# Side-chain requirements of a minibinder against intraflagellar transport protein 56

The target, intraflagellar transport protein 56 from Ecdysozoa (possibly a single domain of it), has the sequence: MTTGRQCMASTFFLMKQFEDVLLYLSSVKTYFPNDDAFNFNYAQAKAATGAYAEAEETFLLIQSEKVRSDYVYLSWLARCYIMNRKARLAWELYLKMETSAESFSLLQVIANDCYKMGQFYYSAKAFDVLERLDPNPEYWEGKRGACIGLFQMIIANLEPK

The starting design is a 63-residue minibinder: MKKYNKDAKVLAKVPNEGSDSETEYYFDITDKEEYKEFIDLLKEQKDSKRPPIFTILPFLEDN

Co-folded model of the target and the binder:
């Protein structure tokens, strides 16, 4: 209970702090036209404050291949895609990665975030791969839950493919 | 300001003047003094041709 309350309070406090960071970055952005480092900071601040559409757009301005292949970038971009209801694009980021500890971590992001967003097809796909890579009951249960959610949405004619 | 701990929320990389190297700083921005240090670091680099890069670290999920 106490730890859970501290985590929630820290989350809200961090969002407020990054709102201030976002305001500062906005005030100086004209000093850094087409700067990948600035845009990386800017996009993170936008995402951390919940502005995922703007964050996605800003991450996509980044040209450096070193940055675009970095896990921090990929995980933020995937999260932005999922929050913007573009789970397919997040899945495509995973597919381009070579199998590694980082690609496994990205699968966990996709599986869990898609589940929370009700994008059950891609949540189930991610949990299925996770289960095959690491036979853990948690991943099987996640896949089962996502499949049930997908079935319910198909019955209601709400789930786009 | 240069503290390693599991509560750090931001890693900042500041380019060293005249070099390709950089100095890493860790900030727990939930701490008022460390937050101020982080903001001051960002403001000190306003005139820099190479701004600092920060990474938001996901330490809130440890329970």
């Amino acid at each position: 209970m106490t730890t859970g309350r501290q985590c929630m309070a820290s989350t809200f406090f961090l969002m407020k702090q990054f709102e201030d960071v976002l305001l500062y970055l906005s005030s100086v952005k004209t000093y850094f036209p087409n700067d990948d480092a600035f845009n990386f900071n800017y996009a993170q601040a936008k995402a951390a404050t919940g502005a995922y559409a703007e964050a996605e757009e800003t991450f996509l301005l980044i040209q450096s291949e070193k940055v675009r292949s970095d896990y921090v970038y990929l995980s933020w971009l995937a999260r932005c895609y999922i929050m913007n209801r573009k789970a397919r694009l997040a899945w495509e980021l995973y597919l381009k990665m070579e199998t590694s500890a980082e690609s496994f971590s990205l699968l966990q992001v996709i599986a869990n975030d898609c589940y929370k967003m009700g994008q059950f097809y891609y949540s189930a796909k991610a949990f299925d791969v996770l289960e095959r890579l690491d036979p853990n009951p948690e991943y099987w249960e996640g896949k089962r839950g996502a499949c049930i959610g997908l079935f319910q949405m198909i019955i209601a004619n709400l789930e786009p493919k | 300001m240069k503290k390693y701990n599991k509560d750090a929320k931001v890693l900042a990389k500041v380019p060293n003047e005249g070099s390709d190297s950089e100095t890493e700083y860790y900030f727990d921005i939930t701490d008022k003094e460390e937050y101020k240090e982080f903001i001051d670091l960002l403001k000190e680099q306003k005139d820099s041709k190479r701004p600092p890069i920060f990474t938001i670290l996901p330490f809130l999920e440890d329970n």

The site is largely helical. The binder's first helix lies along target Q17, D20, Y24 and Y31, and the loop after it approaches target F32, A37 and F40. The binder's third strand then runs past target N41 and Q44, forming backbone hydrogen bonds to both, with its side chains among target F18, V21, L25, V72 and W76.

All structures and effects on binding described here are computed, and none comes from a laboratory experiment. Each candidate is compared with its parent, the best design up to that point, and mutations always refer to the binder.

## 1. L42M + I56V

This pair is predicted to be damaging. In the parent, L42 on the first helix rests against target Y24, while I56 on the third strand fits among target F18, Q44 and W76. Valine may fill that space less completely, but the candidate cannot be placed reliably, and the effects of the two mutations cannot be separated.

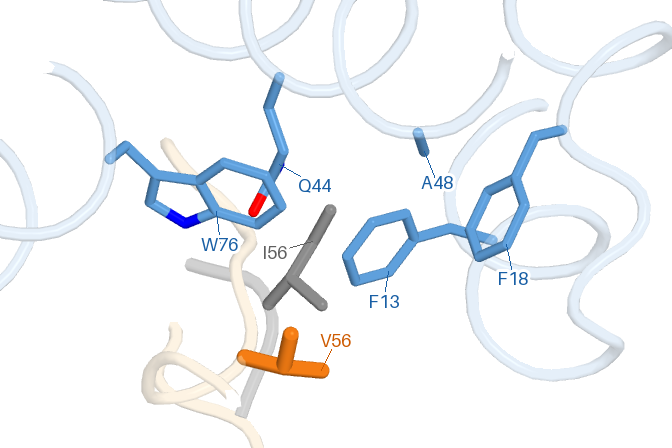
I56V near target F18, Q44 and W76, with the old side chain in gray, the new one in orange and target residues in blue. The close-ups each come from a single predicted structure, whose polar contacts are dashed; the text follows the consensus of the predictions, so the two can differ.

## 2. L42I + F54P

Predicted binding is much weaker with L42I + F54P. The parent's F54 contacts target V21, L25 and N41, and its backbone hydrogen-bonds to target N41 and Q44. Proline removes both the aromatic ring and the backbone NH, while isoleucine brings a β-branch into the helix. Either could contribute, and the candidate's position is too uncertain to say more.

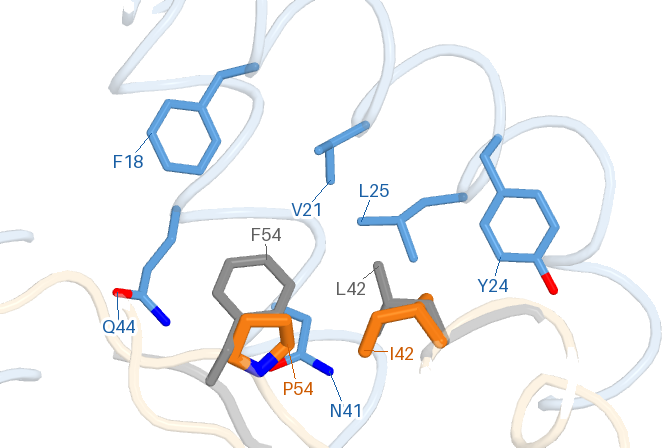
F54P and L42I near target V21, Y24, L25, N41 and Q44, with the candidate laid onto the parent's pose.

## 3. K46F + N63I

Together, these mutations weaken predicted binding. Binder K46 lies against target Y31, whereas the phenylalanine settles among target Y24, L25, F32 and F38. The terminal residue 63 makes no lasting contact in either form. The new hydrophobic contacts look reasonable and do not explain the loss.

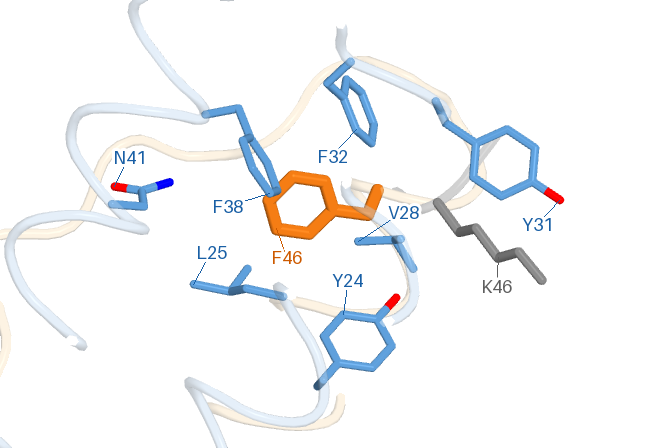
K46F among target Y24, L25, Y31, F32 and F38.

## 4. L42V

On its own, L42V is predicted to be damaging. Valine still meets target Y24, so the partner is unchanged. It is shorter than leucine and less suited to a helix, which suggests a poorer fit against the ring or a less stable helix beneath it.

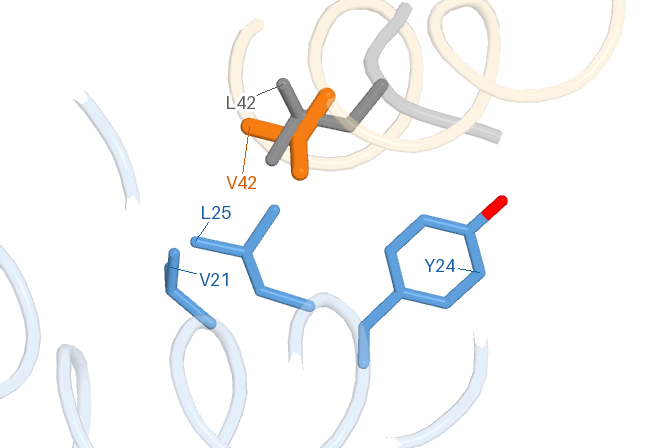
L42V beside target V21, Y24 and L25.

## 5. K43E

Predicted binding is weaker after K43E. The lysine, also on the first helix, lies against target Y24, which the glutamate only grazes. Lysine's long aliphatic stem and positive tip probably suit an aromatic ring better than a shorter, acidic side chain does.

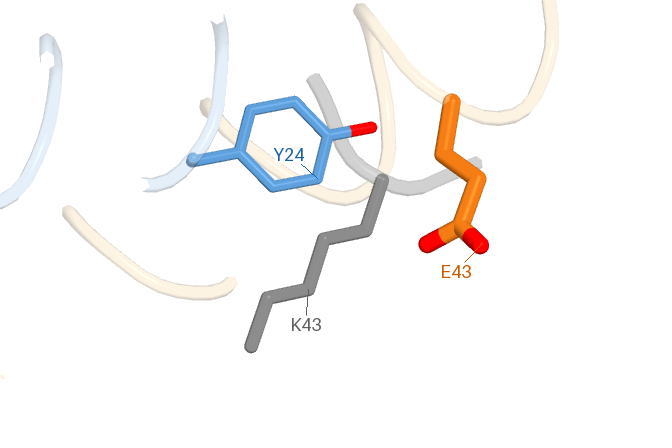
K43E beside target Y24.

## 6. L42Y + T55Y

The double tyrosine candidate is predicted to be severely damaging. It replaces the leucine facing target Y24 and the third-strand threonine facing target V72. Crowding at either position is plausible, but no dependable bound arrangement emerges to show it.

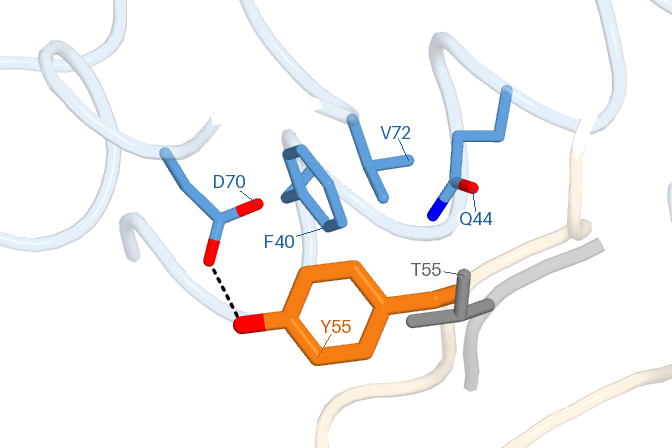
T55Y near target F40, Q44, D70 and V72.

## 7. T55I

T55I is predicted to be advantageous and becomes the parent. Residue 55 keeps its contact with target V72, and binder I29 gains one with target Q17. Isoleucine retains the β-branching that suits a strand while replacing threonine's hydroxyl with hydrocarbon, probably a better match for the target's valine.

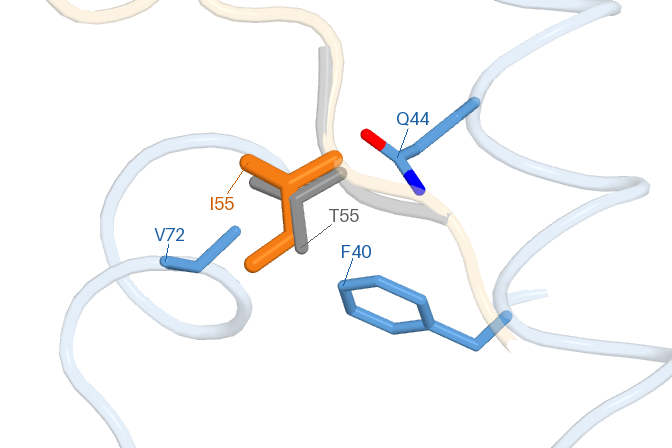
T55I near target F40, Q44 and V72.

## 8. Y35K + P58E

Predicted binding is stronger with Y35K + P58E, and both are carried forward. In the parent, Y35 on the first helix leans on target Q17. The lysine keeps that contact, adds a hydrogen bond to Q17 and forms a salt bridge with target D20. Along the same helix, binder F38 now reaches target V21 and binder I39 reaches target D20.

In the loop after the third strand, E58 only brushes target L14, against which the proline had rested. The lysine's polar interactions are the likelier source of the gain, although this pair does not isolate them.

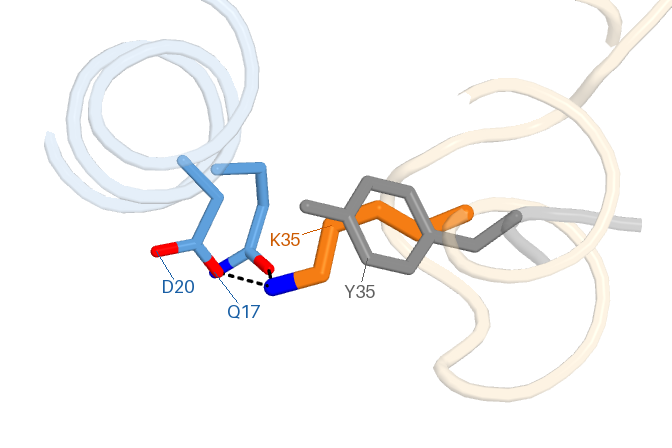
Y35K beside target Q17 and D20.

## 9. F54H

F54H alone makes predicted binding much weaker. Histidine leaves target V21 and L25, makes only marginal contact with target F40 and N41, and loses the backbone hydrogen bonds to target N41 and Q44. The disruption spreads: binder P52 loses its hydrogen bond to target N41, I53 leaves target A37, and I56 leaves target W76. The large nonpolar ring appears to anchor this whole segment in a way that a smaller, polar ring cannot.

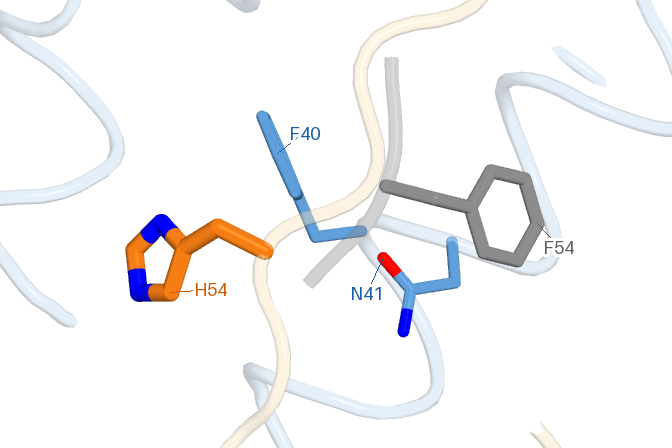
F54H near target F40 and N41, with the parent laid onto the new pose.

## 10. L42F + I56L

This combination is predicted to be highly damaging. F42 barely reaches target Y24 and N41, in place of leucine's firm contact with Y24. L56 keeps target F18 and W76 and the backbone hydrogen bond to target Q44, but no longer packs against Q44. Binder F54 exchanges target L25 for F18, and I53 gains target F40. Both replacements are hydrophobic, so the problem is probably one of shape, at either position or both.

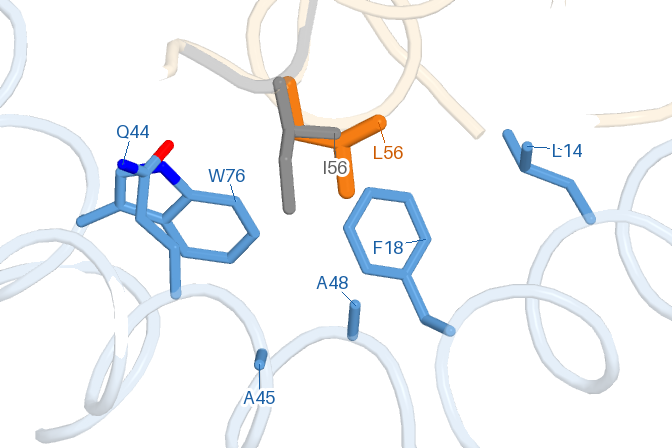
I56L among target F18, Q44, A48 and W76.

## 11. K46F + P51M

K46F + P51M strengthens predicted binding and gives the new parent. F46 keeps the contacts that lysine makes in the parent with target V28 and Y31, and adds target F32. In the following loop, P51 only skims target D35 and A37, whereas methionine extends among target L25, F32, A37 and F38. The gain comes despite binder F54 losing its packing against target Q44 and binder F59 leaving target L14.

In candidate 3, F46 itself turns toward target L25 and F38; here M51 occupies that patch and F46 stays by Y31. The two may cover the hydrophobic surface cooperatively, but the parents and accompanying mutations differ, so neither can be credited alone.

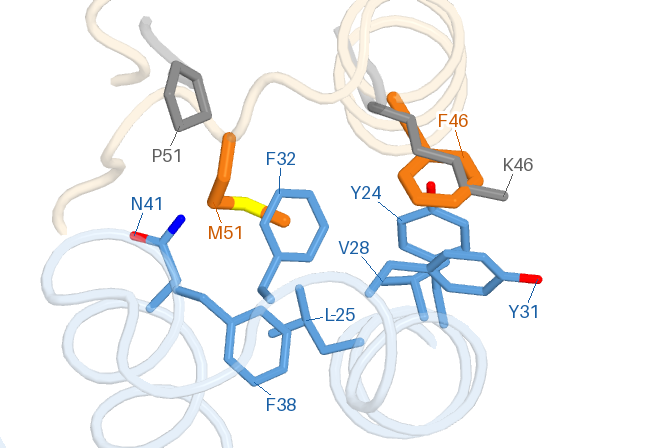
P51M and K46F among target L25, V28, Y31, F32 and F38.

## 12. F46H + I56K

Predicted binding falls sharply with F46H + I56K. The binder shifts on the target, and H46 contacts target F32 and F38 in place of V28 and Y31. K56 holds no steady contact, giving up target F18, Q44 and W76. Binder M51 loses target L25, F54 loses target V21, and E58 trades target L14 for a salt bridge with target R79. That bridge does not compensate. A charge in the hydrophobic space at position 56 is a likely cause, though the histidine may share responsibility.

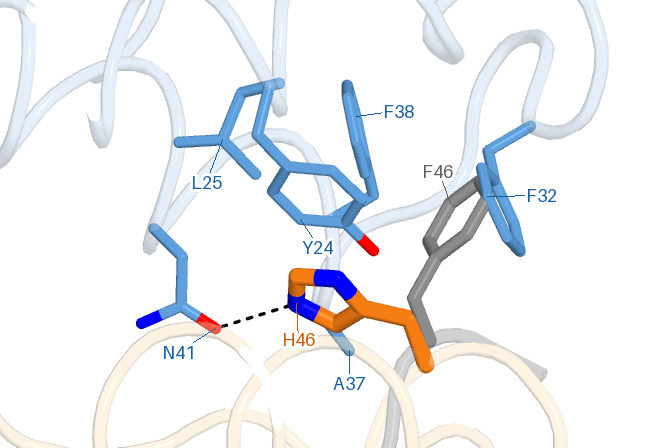
F46H near target L25, F32 and F38, with the parent laid onto the new pose.

## 13. K35Y + I55T

Restoring these two starting residues is predicted to be strongly damaging. Y35 still touches target Q17 but lacks the hydrogen bond to it and the salt bridge with target D20, while T55 remains against target V72. The contacts gained earlier by binder I29, F38 and I39 disappear, although binder T30 picks up target L14. The result agrees with candidates 7 and 8, without showing how the loss divides between the positions.

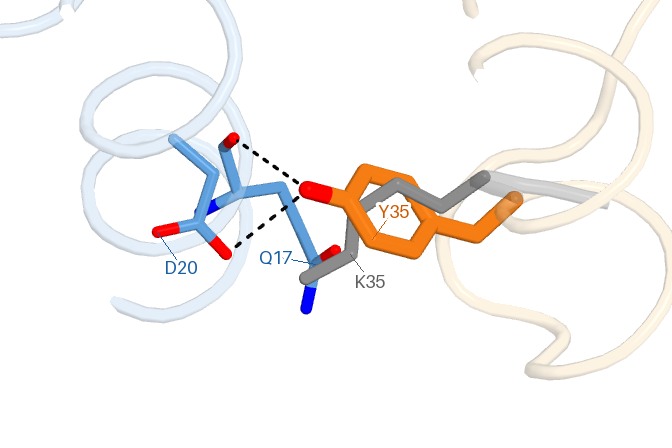
K35Y beside target Q17 and D20.

## 14. L42P

Proline at position 42 leaves predicted binding far weaker. It still touches target Y24, but binder M51 loses target L25. Proline cannot donate a helical hydrogen bond, so it may distort the first helix and displace the loop that follows.

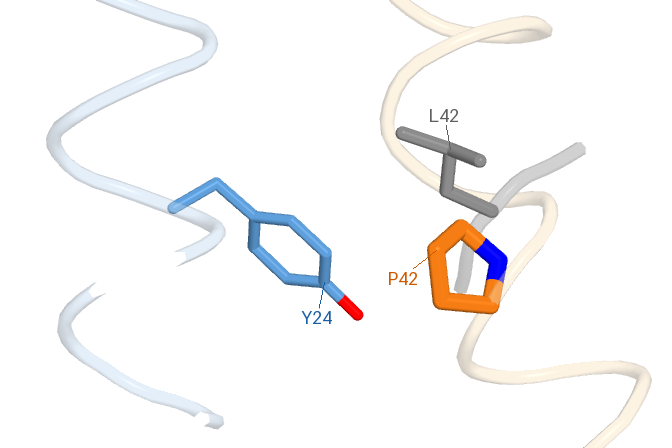
L42P beside target Y24.

## 15. I29E + M51L

I29E + M51L is predicted to be very damaging. The parent's loop residue I29 lies against target L14, Q17 and F18, a mostly nonpolar surface that seems ill suited to a carboxylate. Leucine at 51 is hydrophobic but lacks methionine's reach and flexibility. Since the candidate has no trustworthy placement, both explanations remain tentative.

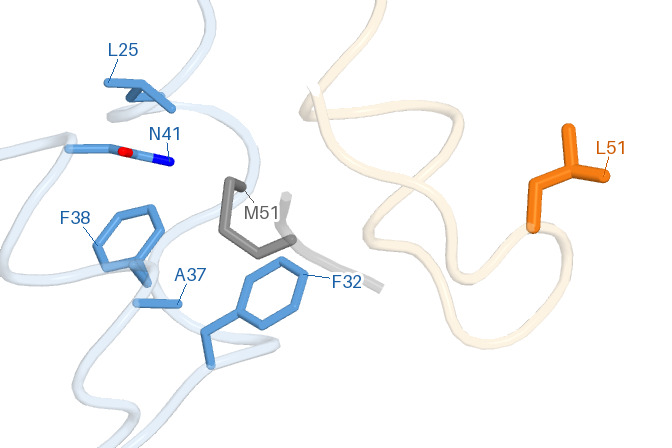
M51L near target L25, F32, A37 and F38, with the candidate laid onto the parent's pose.

## 16. I55V

I55V is predicted to be tolerated, with essentially no change, and the parent keeps its isoleucine. Valine maintains the contact with target V72. Because valine is about the size of threonine, the advantage at this position probably comes from being nonpolar more than from being larger.

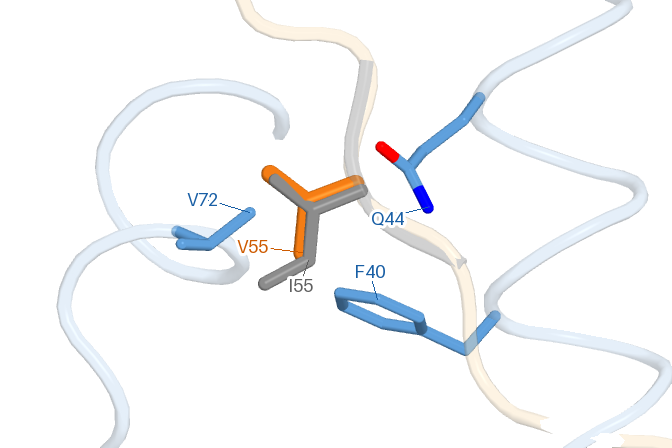
I55V near target F40, Q44 and V72.

## 17. I29S + L42W

Much weaker binding is predicted for I29S + L42W. Serine removes most of the side chain that meets target L14, Q17 and F18, and tryptophan puts a bulky ring system where leucine meets target Y24. Lost packing and crowding are both plausible, but the model cannot settle on how this candidate sits.

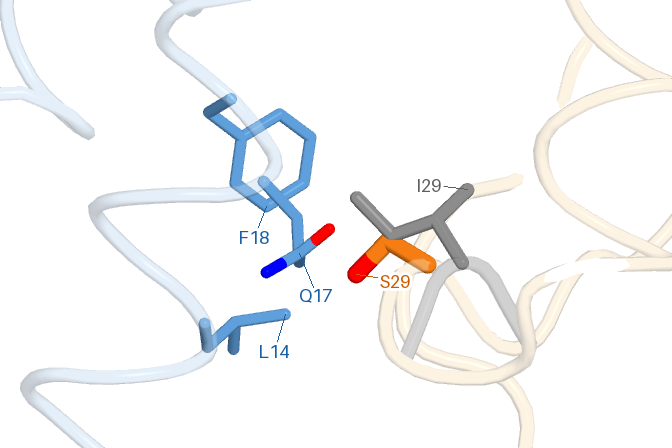
I29S near target L14, Q17 and F18, with the candidate laid onto the parent's pose.

## The resulting design and what the target favors

The best design is candidate 11, which carries Y35K + K46F + P51M + T55I + P58E. Its predicted binding is much stronger than that of the starting design, and its interface is modelled with confidence.

Its sequence is: MKKYNKDAKVLAKVPNEGSDSETEYYFDITDKEEKKEFIDLLKEQFDSKRMPIFIILEFLEDN

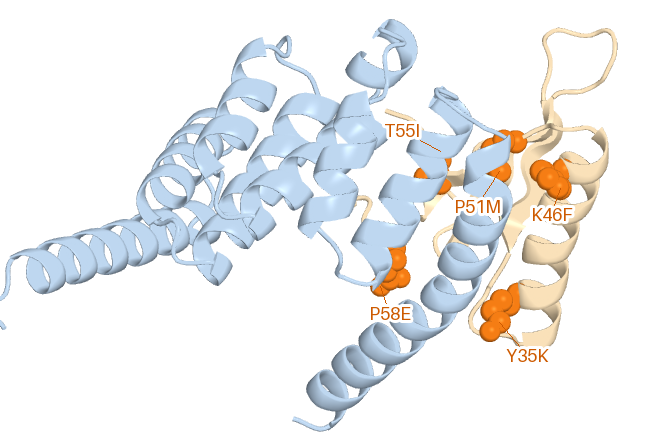
The final complex, with the target in pale blue, the binder in pale orange and the side chains that differ from the start as orange spheres.

The predictions favor a hydrophobic third strand held by backbone hydrogen bonds to target N41 and Q44. Position 54 favors phenylalanine against target V21 and L25, and position 55 a nonpolar, β-branched residue, isoleucine or valine, against target V72. Isoleucine is best retained at 56, between target F18 and W76, and at 29, against target L14 and F18, although replacements at these two positions appear only in pairs.

Along the binder's first helix, the predictions favor lysine at 35 for target Q17 and D20, and leucine at 42 with lysine at 43 for target Y24. Phenylalanine at 46 and methionine at 51, taken together, cover the hydrophobic patch around target V28, Y31, F32 and F38.

The changes to avoid are proline within the helix or strand, histidine at 54, glutamate at 43 and, less certainly, charged or small polar residues at 29 and 56. Hydrophobicity alone is not enough: every candidate that replaces L42, whether with a smaller, similar or larger side chain, is predicted to bind more weakly than its parent.